Fitting a minibinder to a Parabacteroides sigma factor

On the helices of an ECF-subfamily RNA polymerase sigma-70 factor from Parabacteroides, Phe12, Tyr16, Phe45, Val46 and Trp49 form a largely hydrophobic patch. Beside it lies a polar, acidic stretch made of Glu38, Asp39, Gln42 and Glu43. Our starting design, a 79-residue minibinder, covers this surface with its second and third helices.

Target: MKIRPVINENTFRGIYDEYYGYLCRNLSFYTHDIGAIEDIVQEIFVKLWNERDLYEIDNLKTYLSVCAKNKMLNYLRDEQTRKNLLNTWAKNTNEVSKAINCVDEKELGLLMLQAINNLPPKCQKIYLLSREEKLSYKQIAELLRVSIKTVETQMGIAIHRIKEFVAMHYTSK

Starting binder: MDEEMLEFFKEIVEEVQKDLGVELSDESLDSLLRLLKMFFERHVKLAKSNEEYLRYIRNRIRKVTRRYIEFEAKRQRRR

The two are predicted to dock like this:
């Protein structure tokens, strides 16, 4: 049985010193925007510090790595959605027709982002690792230290919730 | 912590508090200053006379301070 460490100033400093550069280097694979990388990593540590008395941390390195990747994937997805809408607009010469198409694509993209953001944290984490980073369920299970069965169950829940959320809001329009 | 560095952090935190129209409790302010020291102490010492790098560090401190205040406000609203 492991004693669960309490995060205090000394342990937090050790965590920060050990993992800040590591997380930044990992995220630099996804983007050259140093500001975005630092913002994402710093926000994770600001939250960890602010809520330090609320955490029981068994696999801190894995947790921080997954959080950073999830935030980076969200950042890249939002950026790609905006770029796709802008590229579609650039290809079409009719500004009115383009505006209507951009609203429809933007609305669907926003609904999907909202649906993903409304997932329970574990569910959302597993979904993003599978669909955005294209990790196998085995790799996700190893990364998060859960069973493959847990990954399968959480993916099923995520897909179901996303489909329901989008169908409810998109169809009603 | 170096007294000059503490005053440097306090000045920036005061600016952000005025911009956001909020005032942190003494406990929250102390917690934030300890966080800023952990994040930026080495960077501030290395910046010394490099005004461009120091300006960059000031901007980073402002961002962290804003995020902390946002999390603190969100935490206080929870029941």
């Amino acid at each position: 049985m492991k004693i669960r460490p309490v995060i205090n100033e000394n342990t937090f400093r050790g965590i920060y010193d050990e993992y800040y550069g590591y997380l930044c280097r990992n995220l630099s694979f996804y983007t050259h925007d140093i500001g975005a990388i630092e913002d994402i990593v710093q926000e994770i540590f600001v939250k960890l510090w602010n809520e330090r008395d609320l955490y029981e941390i068994d696999n801190l390195k894995t947790y921080l790595s997954v959080c950073a990747k999830n935030k980076m994937l969200n950042y890249l997805r939002d950026e790609q959605t905006r770029k796709n809408l802008l590229n579609t607009w650039a290809k079409n010469t009719n500004e009115v027709s383009k505006a209507i198409n951009c609203v429809d694509e933007k609305e669907l993209g926003l609904l999907m982002l909202q649906a993903i953001n409304n997932l329970p944290p574990k569910c959302q984490k597993i979904y993003l690792l599978s669909r955005e980073e294209k990790l196998s369920y085995k790799q996700i299970a190893e990364l998060l230290r859960v069973s493959i069965k847990t990954v399968e169950t959480q993916m099923g829940i995520a897909i179901h919730r996303i489909k329901e959320f989008v169908a409810m809001h998109y169809t009603s329009k | 912590m170096d007294e000059e560095m503490l005053e440097f952090f306090k000045e920036i935190v005061e600016e952000v508090q005025k911009d956001l129209g909020v005032e942190l409790s003494d406990e929250s302010l102390d917690s934030l200053l300890r966080l800023l020291k952990m994040f930026f102490e080495r960077h501030v010492k290395l910046a010394k006379s490099n005004e461009e790098y120091l300006r960059y560090i000031r901007n980073r401190i402002r961002k962290v301070t804003r995020r902390y205040i946002e999390f603190e406000a969100k935490r206080q609203r929870r029941r």

All structures here are modelled, and all effects on binding are predicted from them rather than measured. Each mutant makes replacements in the running best binder, and these are carried forward only if the prediction improves.

The first mutant changes glutamate 41 to tryptophan and arginine 78 to asparagine. Glu41, on helix 2, has no lasting target contact, while Arg78, on helix 3, forms a salt bridge with target Glu51. The pair likely makes the binder neither tighter nor looser. Neither new residue holds on to the target, suggesting that this salt bridge is dispensable.

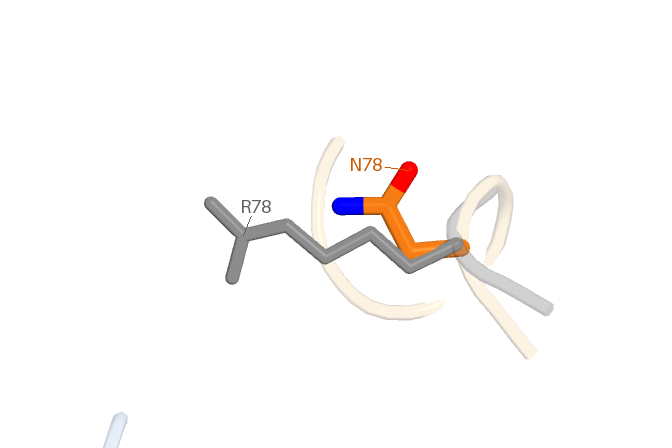
Arginine 78 to asparagine, with the old side chain gray and the new one orange; target residues, blue in other close-ups, are too distant to appear. Here and below, any dashes link polar atoms that lie close in one sampled model; the discussion ignores those that don't recur across predictions.

Next come methionine 38 to alanine and arginine 75 to lysine. Met38, on helix 2, nestles among target Glu9, Phe12, Arg13 and Trp49. Arg75, on helix 3, pairs with target Asp53 and hydrogen-bonds to the backbone of Asn50. This mutant is predicted to bind far worse, and it has no reliable docked position. Alanine probably leaves a hollow, though the shorter reach of lysine may also matter.

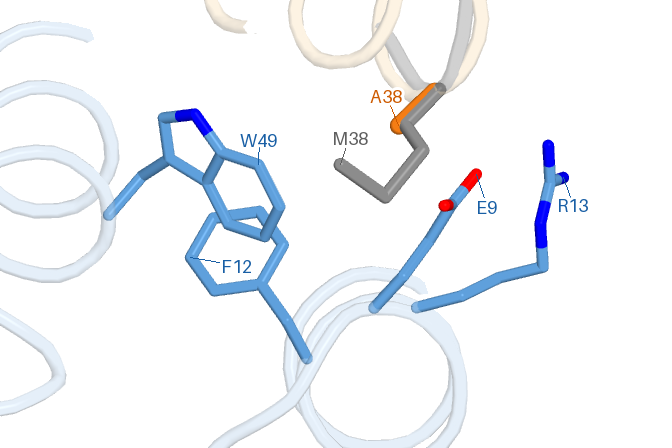
Methionine 38 to alanine, overlaid on the earlier pose beside target Glu9, Phe12, Arg13 and Trp49.

On helix 3, valine 64 to alanine accompanies phenylalanine 71 to leucine. Val64 touches target Gln42 and Val46, and Phe71 covers target Glu43, Val46, Lys47 and Asn50. Once both replacements are made, the predicted interaction is strengthened, and this becomes the running best. Ala64 keeps Gln42, and Leu71 gives up only Glu43. Binder Arg60, Lys63 and Arg67 gain contacts with target Gln42, Asp39 and Val46, respectively, so the smaller side chains may together let the helix settle closer.

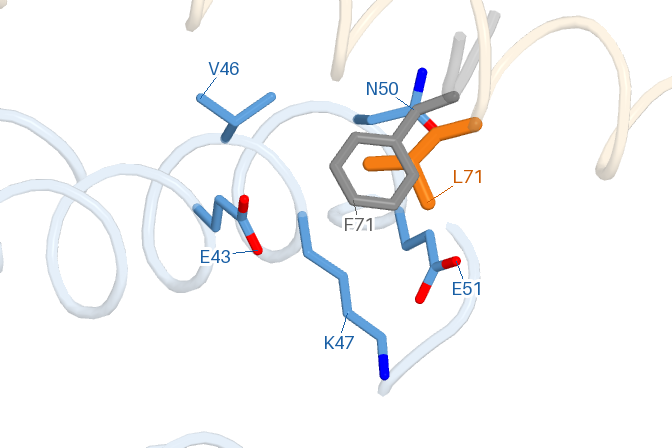
Phenylalanine 71 to leucine, with target Glu43, Val46, Lys47, Asn50 and Glu51.

On helix 2, we have arginine 34 to alanine and leucine 35 to isoleucine. Arg34 leans on target Trp49 near the like-charged Arg52, and Leu35 sits against target Phe12, Val46 and Trp49. The result is a far looser binder by prediction, with no dependable pose. Isoleucine branches nearer the backbone and may fit the patch poorly, but the loss of Arg34 could contribute.

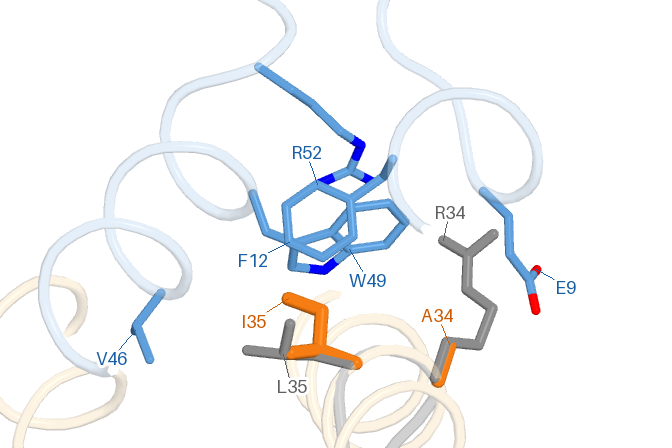
Arginine 34 to alanine and leucine 35 to isoleucine, overlaid on the earlier pose with target Glu9, Phe12, Val46, Trp49 and Arg52.

Another mutant combines leucine 35 to valine, in that same patch, with leucine 71 to arginine, which replaces the side chain resting on target Val46, Lys47 and Asn50. These likely make the binder much looser. No convincing complex emerges. Valine may be too short, and arginine would bring positive charge close to target Lys47.

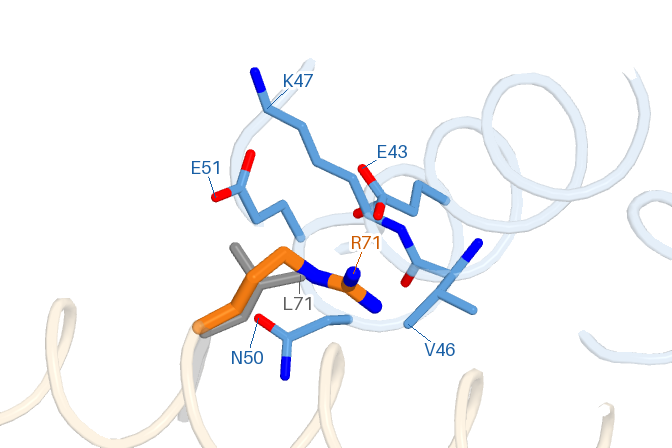
Leucine 71 to arginine, overlaid on the earlier pose near target Val46, Lys47 and Asn50.

Methionine 38 to histidine comes with tyrosine 68 to asparagine. Met38 reaches the target's Phe12 and Trp49 rings, while Tyr68, on helix 3, lies against target Val46 and Asn50. The mutant is expected to bind far worse, and its placement is uncertain. Both new residues are more polar, which plausibly leaves hydrophobic surface poorly covered.

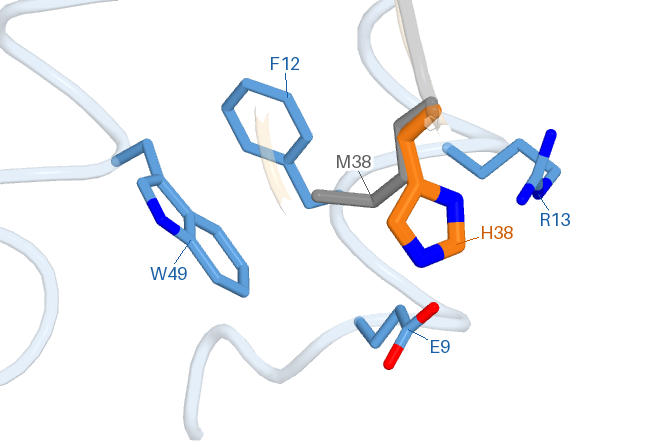
Methionine 38 to histidine, overlaid on the earlier pose with target Glu9, Phe12, Arg13 and Trp49.

Now take leucine 71 to alanine and glutamate 72 to glutamine. Leu71 spans target Val46, Lys47 and Asn50, and its neighbour Glu72 hydrogen-bonds to Asn50. With these in place, the modelled interaction is severely undermined. Gln72 keeps the hydrogen bond, but Ala71 reaches only Asn50, and binder Tyr68 and Arg34 lose their packing on target Val46 and Trp49. Lost packing seems the likelier cause.

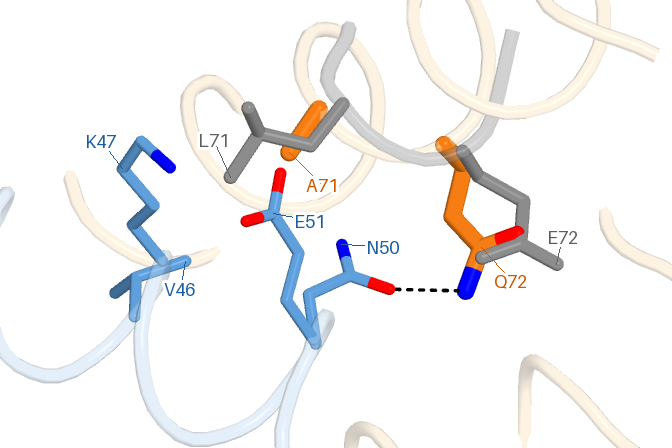
Leucine 71 to alanine and glutamate 72 to glutamine, with target Val46, Lys47, Asn50 and Glu51.

Arginine 42 to histidine alters a helix 2 residue whose positive charge sits near target Arg13. The resulting binder is predicted to be about as tight as the running best. The pose shifts and His42 finds no steady partner, so easing that repulsion apparently brings little net gain.

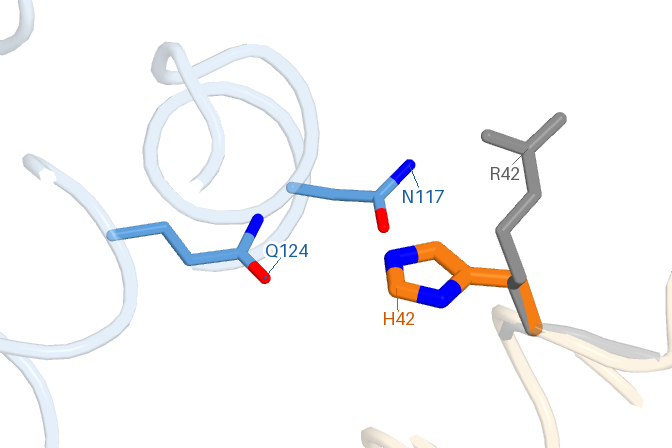
Arginine 42 to histidine, overlaid in the new pose with target Asn117 and Gln124.

Phenylalanine 40 to tryptophan is paired with lysine 63 to valine. Phe40, on helix 2, grazes target Gln42, while Lys63, on helix 3, packs and forms a salt bridge with target Asp39. Together they likely loosen binding. Trp40 makes no lasting contact and Val63 only brushes Gln42. Binder Arg67 gains a salt bridge to target Glu43, but this seems not to offset the losses.

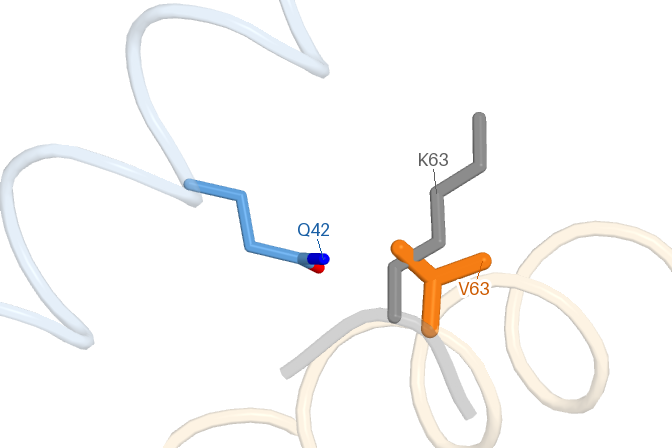
Lysine 63 to valine, overlaid in the new pose with target Gln42.

Leucine 35 to lysine and leucine 71 to isoleucine both replace side chains that touch target Val46. This mutant is computed to bind far worse, and no trustworthy pose results. Burying a charge against target Phe12 and Trp49 is a likely penalty, although the effect of Ile71 cannot be separated out.

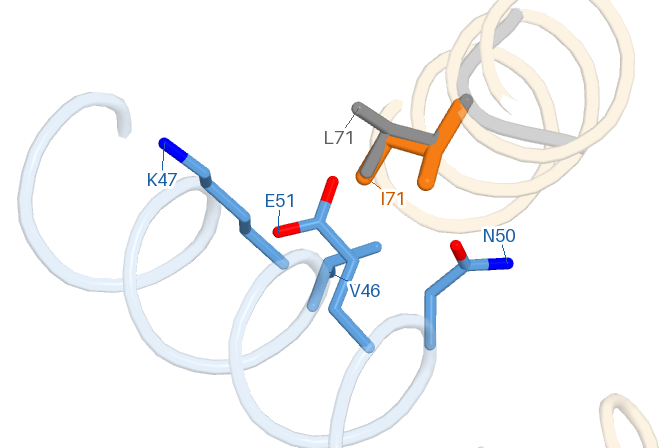
Leucine 71 to isoleucine, overlaid on the earlier pose with target Val46, Lys47, Asn50 and Glu51.

Leucine 46 to lysine changes a helix 2 residue with no regular target contact. Once it is made, the predicted interaction is strengthened, and Lys46 joins Ala64 and Leu71 in the running best. The lysine merely skims target Gln114, while the pose shifts and binder Arg67 comes off target Glu43. So slight a touch hardly explains the gain, which may come from the repositioning.

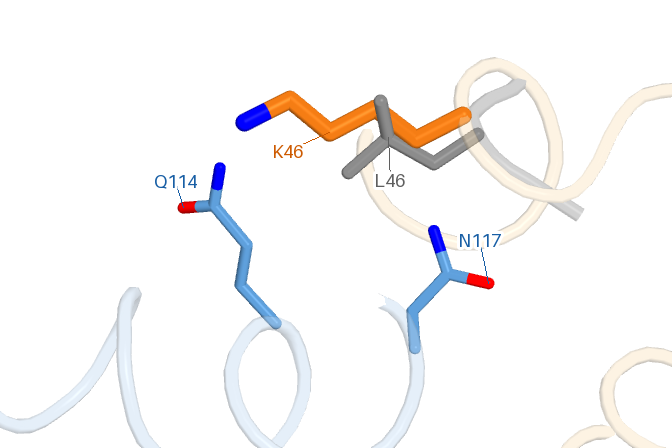
Leucine 46 to lysine, overlaid in the new pose with target Gln114 and Asn117.

Phenylalanine 39 to isoleucine replaces a helix 2 ring set among target Phe12, Tyr16, Phe45 and Val46. The resulting binder is modelled as about equally tight. Ile39 retains only Tyr16, and the pose shifts. Binder Arg75 loses its salt bridge, but Arg42 gains one with target Asp17 and Arg34 settles against target Glu9, perhaps compensating.

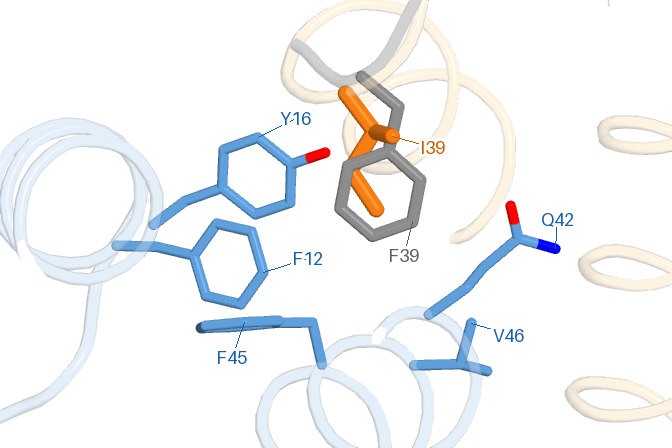
Phenylalanine 39 to isoleucine, with target Phe12, Tyr16, Gln42, Phe45 and Val46.

Early in helix 3 come glutamate 52 to isoleucine and asparagine 59 to histidine. Glu52 lightly touches target Lys125 and Leu128, and Asn59 rests on target Glu132. The pair likely makes a looser binder. Yet Ile52 packs against Lys125 and Leu128, and His59 adds a hydrogen bond to Glu132. Binder Lys63 loses its packing on target Asp39, but the contacts offer no clear explanation.

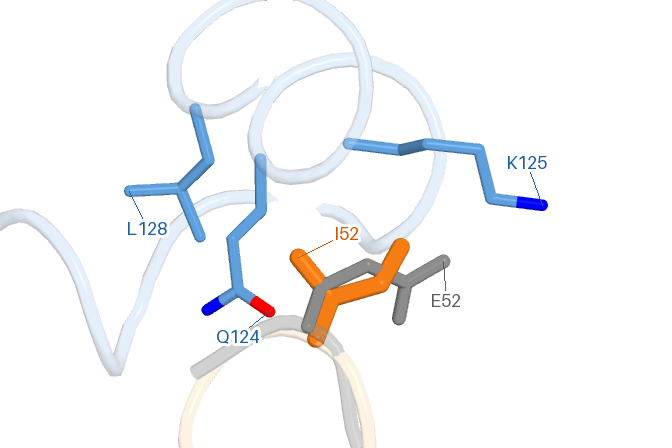
Glutamate 52 to isoleucine, with target Gln124, Lys125 and Leu128.

Asparagine 59 to tyrosine changes that neighbour of target Glu132 on its own. The mutant is predicted to bind worse. Tyr59 has no stable contact, and together with the histidine result this hints that a ring fits poorly here.

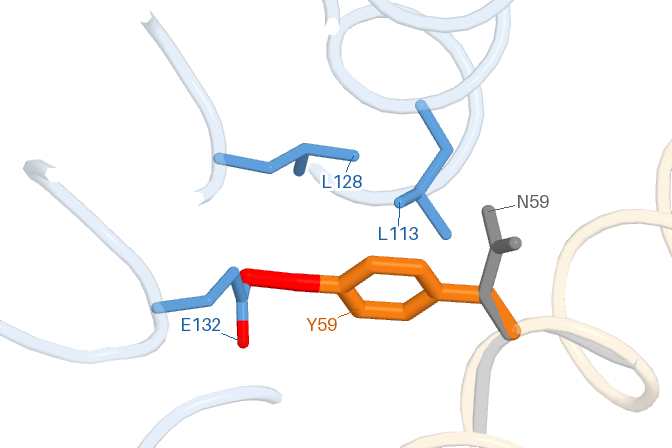
Asparagine 59 to tyrosine, overlaid in the new pose with target Leu113, Leu128 and Glu132.

Arginine 60 to glutamate reverses a charge on helix 3. Arg60 forms a salt bridge with target Asp39 and hydrogen-bonds to Gln42 and the backbone of Glu38. After this replacement, the computed interaction is greatly weakened. Glu60 faces the like charge of Asp39, and binder Tyr56 loses its hydrogen bond to Glu38. Repulsion has probably displaced a whole polar network.

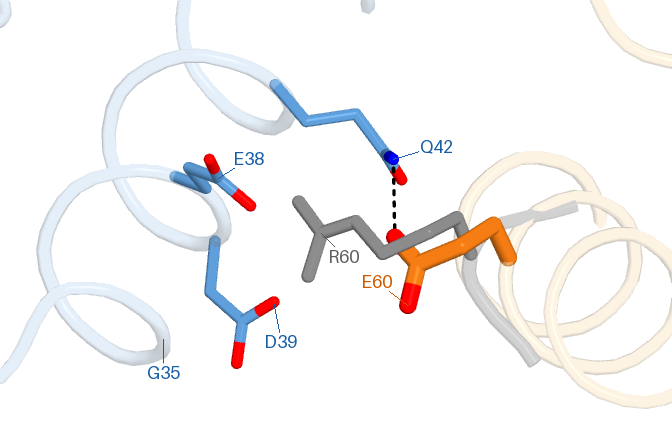
Arginine 60 to glutamate, with target Gly35, Glu38, Asp39 and Gln42.

Asparagine 50 to alanine affects a binder loop residue that only just reaches target Asn117 and Gln124. The result is expected to be a far looser binder. Ala50 makes no steady contact, but that small loss does not explain so large an effect. The asparagine may help shape the turn between the helices.

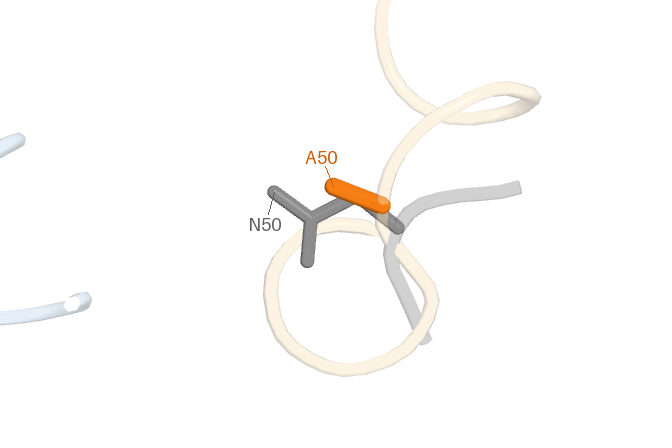
Asparagine 50 to alanine, overlaid in the new pose, with no target residue near enough to draw.

Glutamate 52 to histidine arrives with tyrosine 56 to methionine. Glu52 brushes target Lys125 and Leu128, while Tyr56, a turn along helix 3, hydrogen-bonds to target Glu38 and lies against Leu113, Leu128 and Glu132. These likely leave the binder looser. Neither new residue keeps a contact, and the missing tyrosine ring and hydroxyl are a plausible cause.

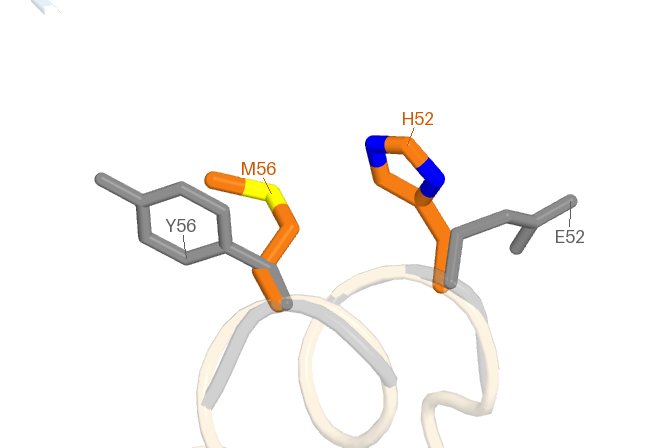
Glutamate 52 to histidine and tyrosine 56 to methionine, overlaid in the new pose, with no target residue near enough to draw.

Alanine 64 to threonine is combined with arginine 78 to isoleucine. Ala64 sits against target Gln42, and Arg78 now has no steady partner. The mutant is predicted to bind far worse. Ile78 stays free, Thr64 only grazes target Gln42 and Val46, and in the shifted pose binder Arg60 loses its backbone hydrogen bond to Gln42. Since the starting design accommodates the similarly sized valine, threonine's polarity may matter as well as its bulk, and Ile78 could share the blame.

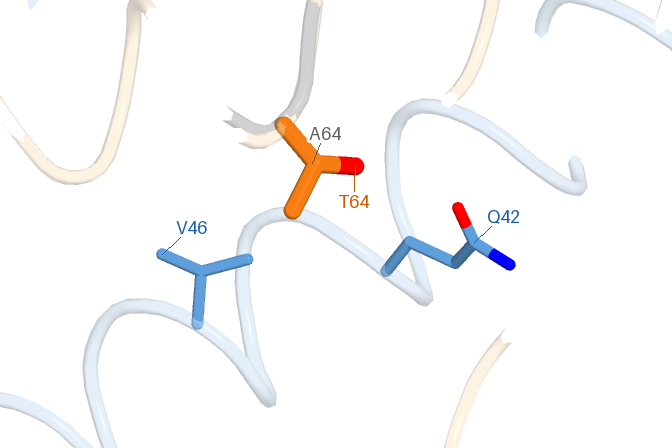
Alanine 64 to threonine, overlaid in the new pose with target Gln42 and Val46.

The best design overall carries leucine 46 to lysine, valine 64 to alanine and phenylalanine 71 to leucine. It is predicted to bind better than the start, with a confidently modelled interface.

Final binder: MDEEMLEFFKEIVEEVQKDLGVELSDESLDSLLRLLKMFFERHVKKAKSNEEYLRYIRNRIRKATRRYIELEAKRQRRR

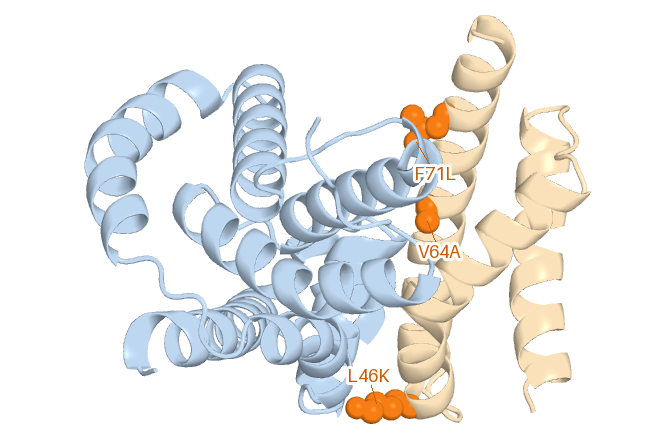
The final complex, with the target pale blue, the binder pale orange and the replaced side chains as orange spheres.

For this target, the predictions favor hydrophobic side chains over the patch around Phe12, Val46 and Trp49, supplied by binder Leu35, Met38, Tyr68 and Leu71, though the evidence comes from paired replacements. The target's Glu38 and Asp39 call for binder Arg60 and probably Lys63 and Tyr56, the last of which also reaches target Leu113 and Leu128. Elsewhere in the binder, the predictions favor a small alanine at 64 alongside Leu71, lysine at 46, and asparagine at 50 and 59, while positions 39, 41 and 42 allow some variation. They argue against negative charge at 60, rings at 59, and very small, polar or charged side chains facing the hydrophobic patch.